Mutating an antibody Fv against a penicillinase repressor

An arginine on a strand of the target lay among four heavy-chain residues of the starting antibody, with helices forming one part of the surrounding site and strands the other. The target was a penicillinase repressor from Lachnospiraceae, or possibly one domain of it. Nothing here was measured: every structure and every effect on binding was a prediction.

The target sequence was: MKKLTKKQVEIMKIFWASEHPLAASDILKLDESMNINTIRASIQSLLKADYIEVAGIEHRGNVLARTYTSKIKIEEYIISNFAGINNKISKKSLVTQFIKNEEDEEVINELEQELKHRKEILAKKRDN

The starting Fv was: VH: QVQLQQWGAGLLKPSETLSLTCAVYGGSFTGYYYSWIRQPPGKGLEWIGEILNEENTNYNPSLKSRVTMSVDTSKNQFSLKVSSVTAADTAVYFCARAPLDRIPLDVWGKGTTVTVSS VL: QSVLTQPPSASGTPGQRVSISCSGSSSNIGALSVWWYQQLPGTAPKLLIFDNNQRPSGVPDRFSGSKSGTSASLAISGLRSEDEADYYCAAVDSSTLHTVFGTGTKVTVL

Here is the predicted structure of the unmutated complex.
Amino acid sequence: MKKLTKKQVEIMKIFWASEHPLAASDILKLDESMNINTIRASIQSLLKADYIEVAGIEHRGNVLARTYTSKIKIEEYIISNFAGINNKISKKSLVTQFIKNEEDEEVINELEQELKHRKEILAKKRDN
Amino acid sequence: QVQLQQWGAGLLKPSETLSLTCAVYGGSFTGYYYSWIRQPPGKGLEWIGEILNEENTNYNPSLKSRVTMSVDTSKNQFSLKVSSVTAADTAVYFCARAPLDRIPLDVWGKGTTVTVSS
Amino acid sequence: QSVLTQPPSASGTPGQRVSISCSGSSSNIGALSVWWYQQLPGTAPKLLIFDNNQRPSGVPDRFSGSKSGTSASLAISGLRSEDEADYYCAAVDSSTLHTVFGTGTKVTVL
Repeated sequence: MKKLTKKQVEIMKIFWASEHPLAASDILKLDESMNINTIRASIQSLLKADYIEVAGIEHRGNVLARTYTSKIKIEEYIISNFAGINNKISKKSLVTQFIKNEEDEEVINELEQELKHRKEILAKKRDN
Repeated sequence: QVQLQQWGAGLLKPSETLSLTCAVYGGSFTGYYYSWIRQPPGKGLEWIGEILNEENTNYNPSLKSRVTMSVDTSKNQFSLKVSSVTAADTAVYFCARAPLDRIPLDVWGKGTTVTVSS
Repeated sequence: QSVLTQPPSASGTPGQRVSISCSGSSSNIGALSVWWYQQLPGTAPKLLIFDNNQRPSGVPDRFSGSKSGTSASLAISGLRSEDEADYYCAAVDSSTLHTVFGTGTKVTVL
């Protein structure tokens, strides 16, 4: 997974926190310290890296604007960068600790189904 | 003030490849969708497509199989190729752009007349 | 690829009001705003109206736009000889995100 600059991470955090697609003007409203040229350059870089995609076209006040949405989950980015930033921490150890502390049975059941699905995928790769 | 200057071969034979280039002067190249539009003689405007980069393109379905657009950021240029031309491709070709946060094309080139012999 | 339908021509005498219709569908004009281009003879199109009824800087207020349902209209009040041009509406299809142009209207000043 490509490493993002500090500015690109700031923009991705805005996308990850949003429940709906965002236009460049929405990002500017959420962080008025940015300028529109910085936001445009970041969106262009994130589109090239395939971290975001065009979601549609919507109105923003009197402006017809492209909207964008994240293609990667924050969890996927954090896990990938966590291992790359600190080689002292094992993915197995970190994930095991989270599972041991999880008290919500619904979360545990969802994790079990994901593991089952992943095992089936890996078995299919071996047989092909 | 931003200007688009365009050039390319104006006279083609059937089956040749149309190739046009457009360059940006007086402003930033980055942060824009770049478009090509054509206008056959005495007829209306036809949208060919748009490009942000080669991974982010959107082409008119009626032309998609013959059209390729490209970007050269080191030269502040973008290009159009239309393969296997016929007389039906005779038109004035315009380049244009809009900021990626806007939709209406706000800056246009002056047009390049392309004639495909019959 | 859909197209927005305009009358092929419209005419008026100097000082009159001319209106140009633009008919689309629920997936374009019915869903998203419309914009208009003016194309003077031998030139590239120029943005005349955006967001249904907004004028860019430098466009006289005798040009106005409106939208209702799946149709839009451009009006030219106080018609002048320099308004003789081709006029195109444009929109985006909300399902394909493609730009769609109108068929064009030639305005003649009599």

Numbering ran sequentially along each chain, without an antibody scheme. Each mutant was compared with the parent sequence, meaning the best design up to that point.

The first mutation was heavy-chain G31A in CDR-H1, where the glycine backbone hydrogen-bonded to target Q44. Computed binding went up, and the mutation was kept. Alanine preserved the bond and also rested against target R40. Its methyl group probably covered part of the arginine's hydrocarbon stem, and may have steadied the loop.

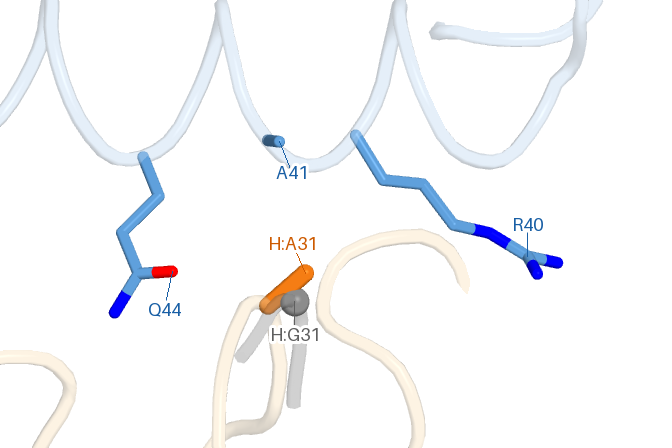
Heavy-chain G31A is shown with the old residue in gray, the new one in orange, and target R40, A41 and Q44 in blue. These views use one predicted model apiece and draw its polar contacts as dashes; only those that persist from model to model count as bonds in the text.

Light-chain S33A changed a CDR-L1 serine that touched target H59 and hydrogen-bonded to it through both backbone and side chain. Predicted binding was improved, so this mutation joined the parent sequence. Alanine left H59 for target L64, while heavy-chain D101 and light-chain D51 gained hydrogen bonds to the target backbone at R66 and L64, respectively. A small nonpolar group may have let the loops settle better along that strand.

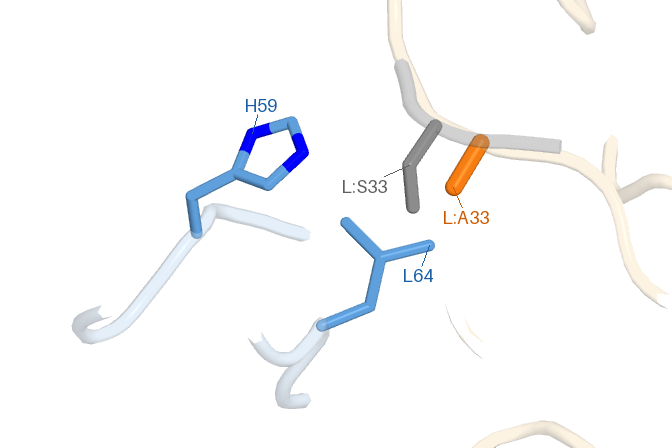
Light-chain S33A is shown beside target H59 and L64.

Heavy-chain L52I and P99Q came together. The CDR-H2 leucine lay against target Q44 and L47, while the CDR-H3 proline only grazed target R40 and R66. By the model, this mutant was more likely to bind, and both mutations were carried forward. Isoleucine kept the same partners, and the glutamine backbone hydrogen-bonded to R66. Removing proline may have freed the loop to make that bond, but neither mutation was tested alone.

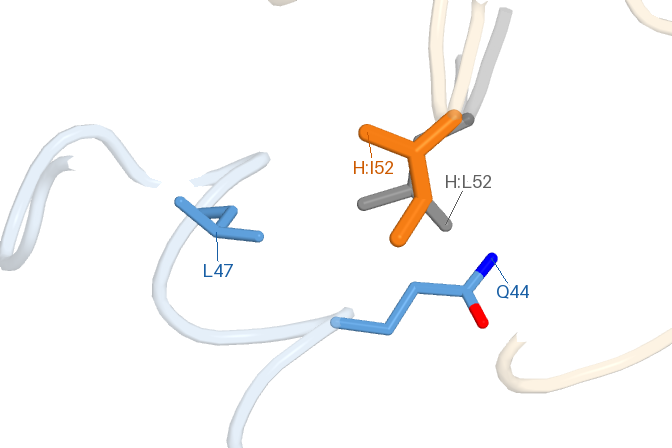
Heavy-chain L52I is shown with target Q44 and L47.

The next mutant combined heavy-chain Q99E and D101F. The glutamine had its backbone bond to target R66, and the aspartate touched target A24 and formed a salt bridge with target R40. Computed binding went down sharply. The complex could not be placed reliably, leaving no new contacts to interpret. Phenylalanine cannot form a salt bridge, which offered one explanation, though the glutamate may have contributed.

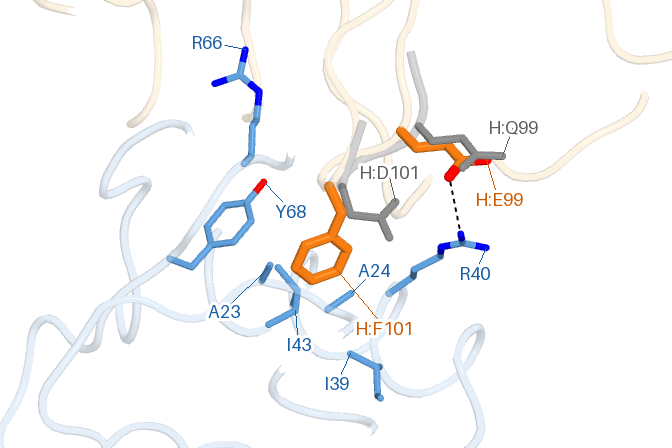
Heavy-chain Q99E and D101F are shown near target A24, R40, I43, R66 and Y68.

In CDR-L2, light-chain D51R replaced an aspartate that contacted target V63 and L64 and hydrogen-bonded to the L64 backbone. Predicted binding was greatly reduced. Arginine reached instead to target H59, N62 and the backbone of G61, and light-chain A33 lost contact with L64. A long, positive side chain probably fitted poorly beside this strand.

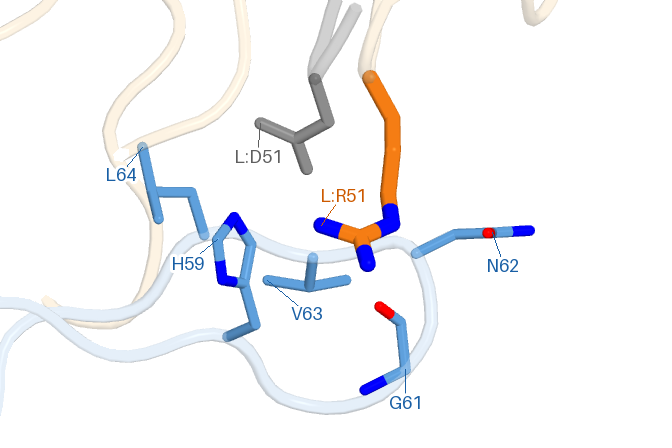
Light-chain D51R is shown with target H59, G61, N62, V63 and L64.

Heavy-chain Y33S removed a CDR-H1 ring that lay against target R66. The model made this mutant far less likely to bind. Serine hardly reached the arginine, and three heavy-chain contacts with a target helix disappeared: T30 with target A41, I52 with target Q44, and the E55 salt bridge with target K48. Aromatic rings pair well with arginine, and this one may also have helped position the heavy chain.

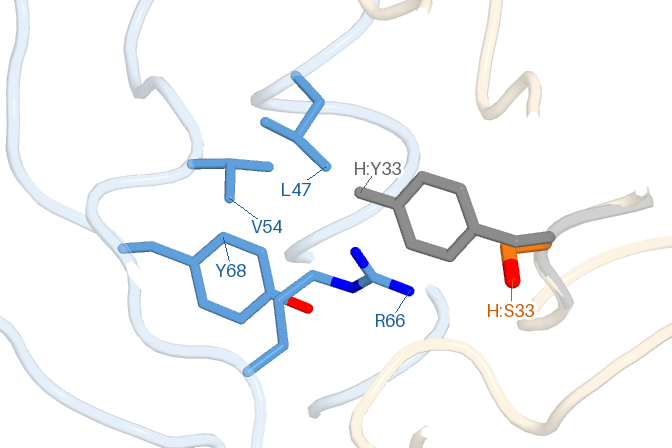
Heavy-chain Y33S is shown among target L47, V54, R66 and Y68.

Heavy-chain A31L enlarged the alanine that touched target R40 and bonded through its backbone to target Q44. Predicted binding was essentially unchanged, and alanine stayed. Leucine kept the bond and spread across target R40, A41 and Q44, but heavy-chain T30 lost A41 and heavy-chain D101 lost target A24. The gains and losses seemed to cancel.

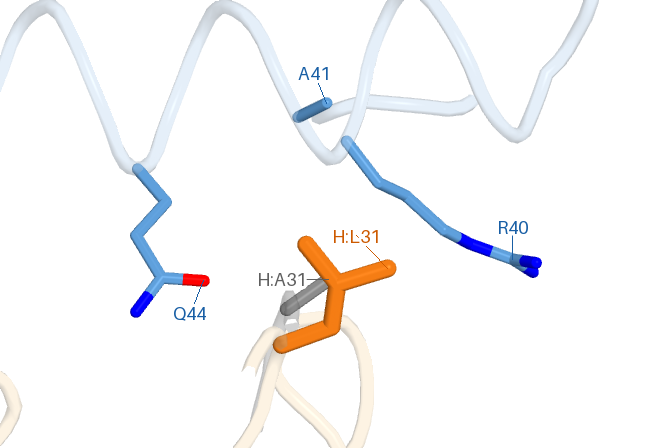
Heavy-chain A31L is shown with target R40, A41 and Q44.

Heavy-chain N56L altered a CDR-H2 asparagine that touched target L47 and hydrogen-bonded to its backbone. Computed binding went down. Leucine contacted target L47 and V54, but the hydrogen bond was gone, as was the salt bridge from heavy-chain E55 to target K48. The added nonpolar contact apparently did not repay those polar losses.

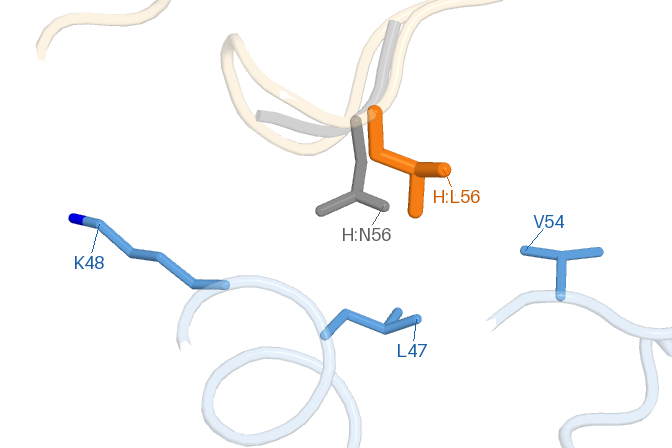
Heavy-chain N56L is shown beside target L47, K48 and V54.

Heavy-chain E50D shortened the CDR-H2 acid that formed a salt bridge with target R66. Predicted binding was reduced by a wide margin. Aspartate still made the bridge, yet the same three helix contacts vanished as with heavy-chain Y33S. Reaching the arginine with one less methylene may have pulled the heavy chain out of position.

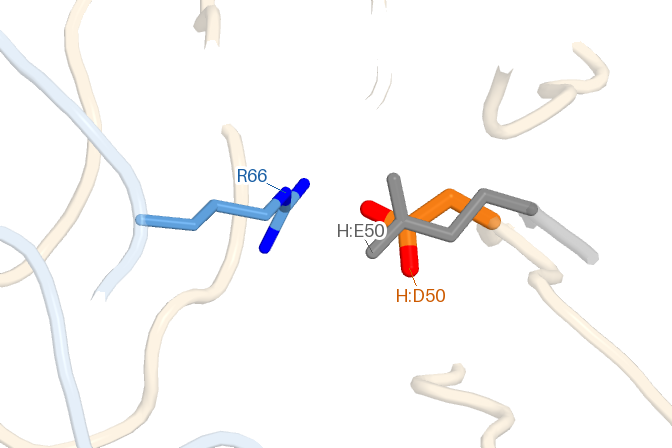
Heavy-chain E50D is shown with target R66.

Heavy-chain D101R reversed the charge of the aspartate that sat against target A24 and paired with target R40. This mutant was much less likely to bind, by the model, which found no dependable arrangement for the complex. The likely cause was a bulky positive group facing R40 where a small negative one had been.

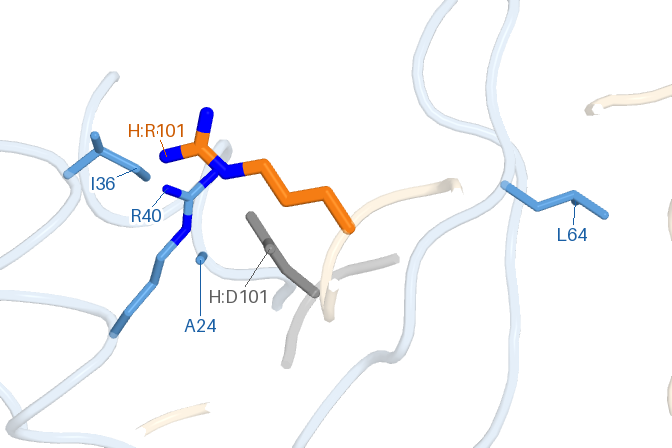
Heavy-chain D101R is overlaid on the parent's pose, with target A24, I36, R40 and L64.

Heavy-chain N53W put a large ring in place of a CDR-H2 asparagine that touched target K48. Computed binding held about level, and the parent sequence stood. Tryptophan covered target Q44, L47 and K48, but the salt bridges from heavy-chain E50 and E55 were lost. The broader packing may have offset their absence.

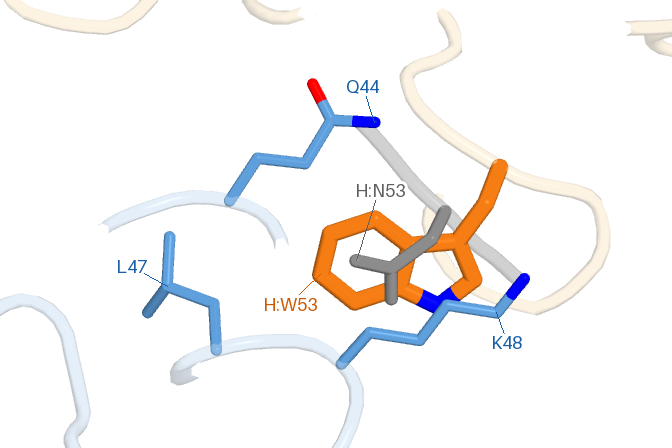
Heavy-chain N53W is shown with target Q44, L47 and K48.

Heavy-chain Q99Y was paired with light-chain L32V. The glutamine backbone had bonded to target R66, and the CDR-L1 leucine had leaned on target I57. Computed binding went down steeply. Tyrosine met target R40 but lacked the backbone bond, valine only skimmed the target, and the same three helix contacts disappeared again. Crowding by the ring or the shorter reach of valine could have been responsible; this pair did not separate them.

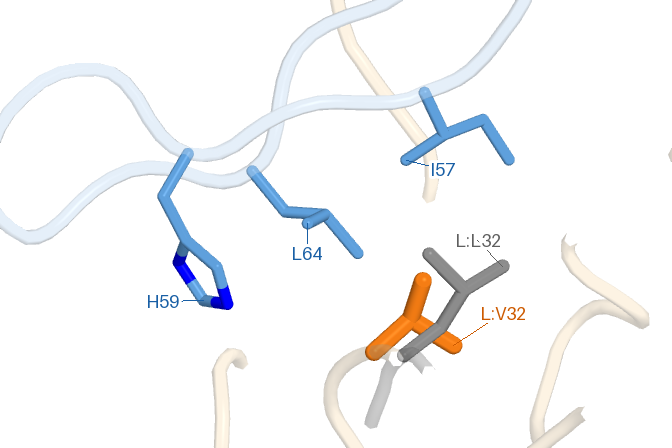
Light-chain L32V is shown near target I57, H59 and L64.

Light-chain D51N neutralized the aspartate that lay along target V63 and L64 and bonded to the L64 backbone. Predicted binding was about the same, so aspartate remained. Asparagine kept the V63 contact and bonded to the backbone of target N62 instead. The negative charge thus seemed dispensable, suggesting that arginine had suffered here from its size or positive charge.

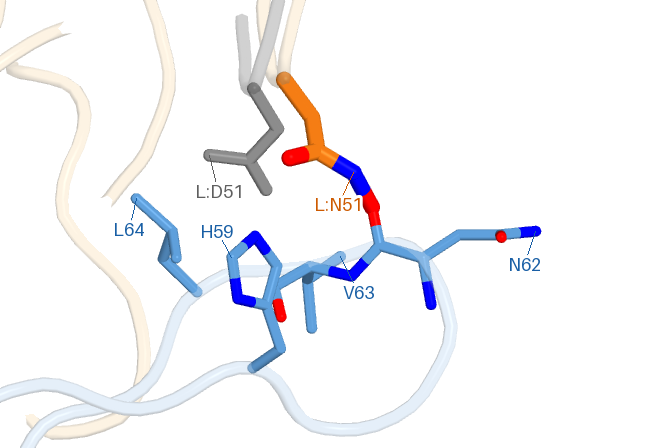
Light-chain D51N is shown with target H59, N62, V63 and L64.

Heavy-chain A31M returned to the alanine that rested on target R40 and made a backbone bond to target Q44. The mutant was about as likely to bind as its parent, by the model, and was not adopted. Methionine kept both interactions and added target A41, while heavy-chain T30 and D101 lost the same contacts as with leucine. Extra length again appeared only to trade contacts.

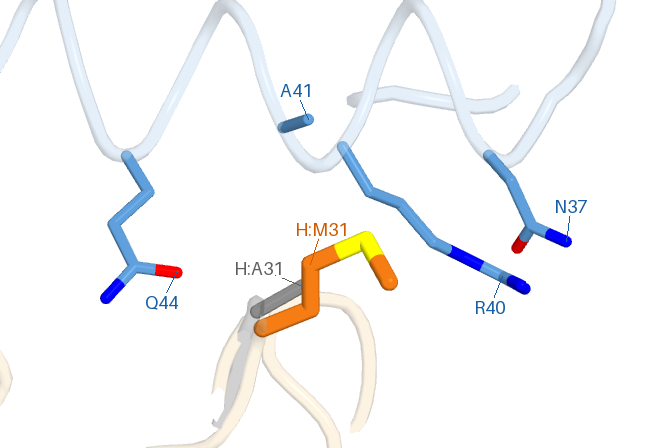
Heavy-chain A31M is shown beside target N37, R40, A41 and Q44.

Heavy-chain Y33S and light-chain D51N were then combined, replacing the ring on target R66 and the aspartate on target V63 and L64. Predicted binding was strongly reduced. Serine now hydrogen-bonded to R66 and asparagine to the backbone of target N62, but the three helix contacts were missing once more. The single mutants pointed to the lost tyrosine as the cause, with a hydrogen bond apparently no substitute for its ring.

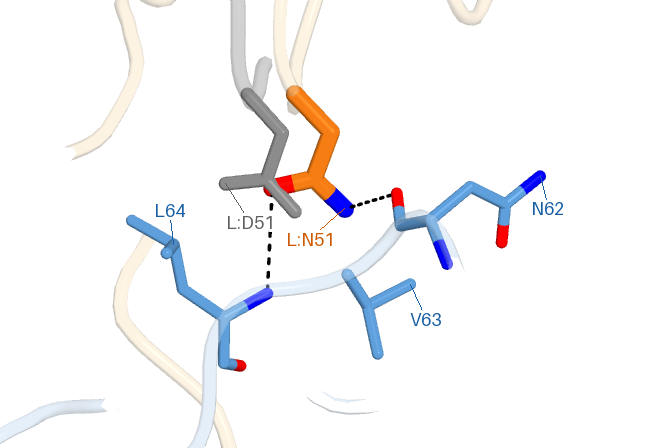
Light-chain D51N is shown in the double mutant with target N62, V63 and L64.

Heavy-chain R102E reversed the charge of a CDR-H3 residue whose backbone hydrogen-bonded to target R66. Computed binding barely moved, and arginine was retained. Glutamate made the same bond, which suggested that this position worked mainly through its backbone.

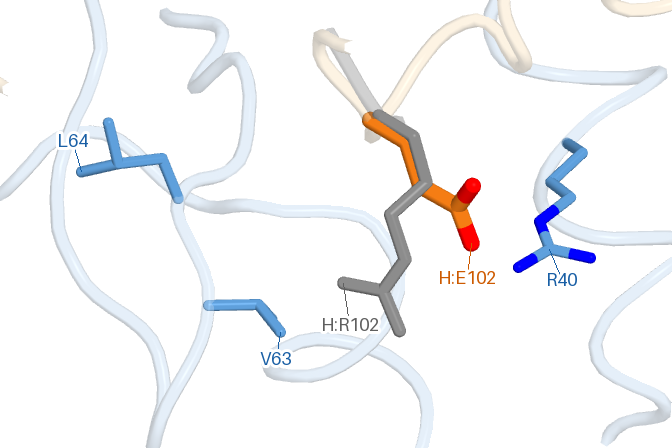
Heavy-chain R102E is shown near target R40, V63 and L64.

The best design overall was therefore the third mutant, carrying heavy-chain G31A, L52I and P99Q with light-chain S33A. Its predicted binding was greatly improved over the start, and its interface was modelled with confidence.

Its sequence was: VH: QVQLQQWGAGLLKPSETLSLTCAVYGGSFTAYYYSWIRQPPGKGLEWIGEIINEENTNYNPSLKSRVTMSVDTSKNQFSLKVSSVTAADTAVYFCARAQLDRIPLDVWGKGTTVTVSS VL: QSVLTQPPSASGTPGQRVSISCSGSSSNIGALAVWWYQQLPGTAPKLLIFDNNQRPSGVPDRFSGSKSGTSASLAISGLRSEDEADYYCAAVDSSTLHTVFGTGTKVTVL

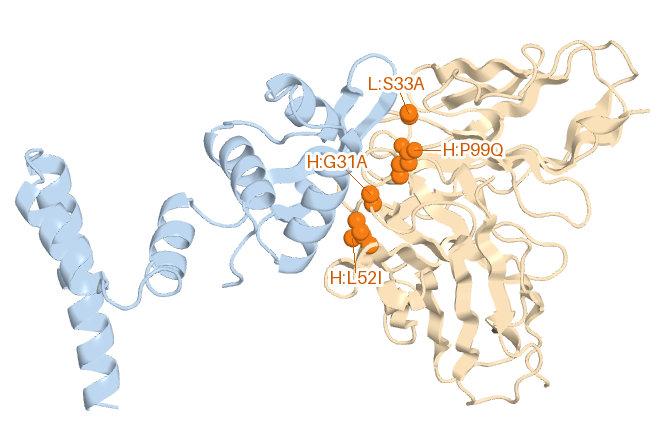
The whole final complex is shown with the target in pale blue, the binder in pale orange, and the side chains that differ from the start as orange spheres.

Taken together, the predictions favored a binder built around two target arginines. R66 was best served by an aromatic ring at heavy-chain 33, the full reach of glutamate at heavy-chain 50, and backbone hydrogen bonds from CDR-H3. R40 was best served by aspartate at heavy-chain 101, with alanine sufficient at heavy-chain 31. Around these, the model preferred a hydrogen-bonding asparagine at heavy-chain 56, the heavy-chain I52 and Q99 pair, a small nonpolar residue at light-chain 33, and a compact polar one at light-chain 51. Heavy-chain L100 and I103 supplied nonpolar packing but were never varied.

The predictions argued against shortening the partners of target R66, placing arginine at heavy-chain 101 or light-chain 51, or using leucine at heavy-chain 56. Extra bulk at heavy-chain 31 or 53, like charge reversal at heavy-chain 102, was tolerated but brought no predicted gain.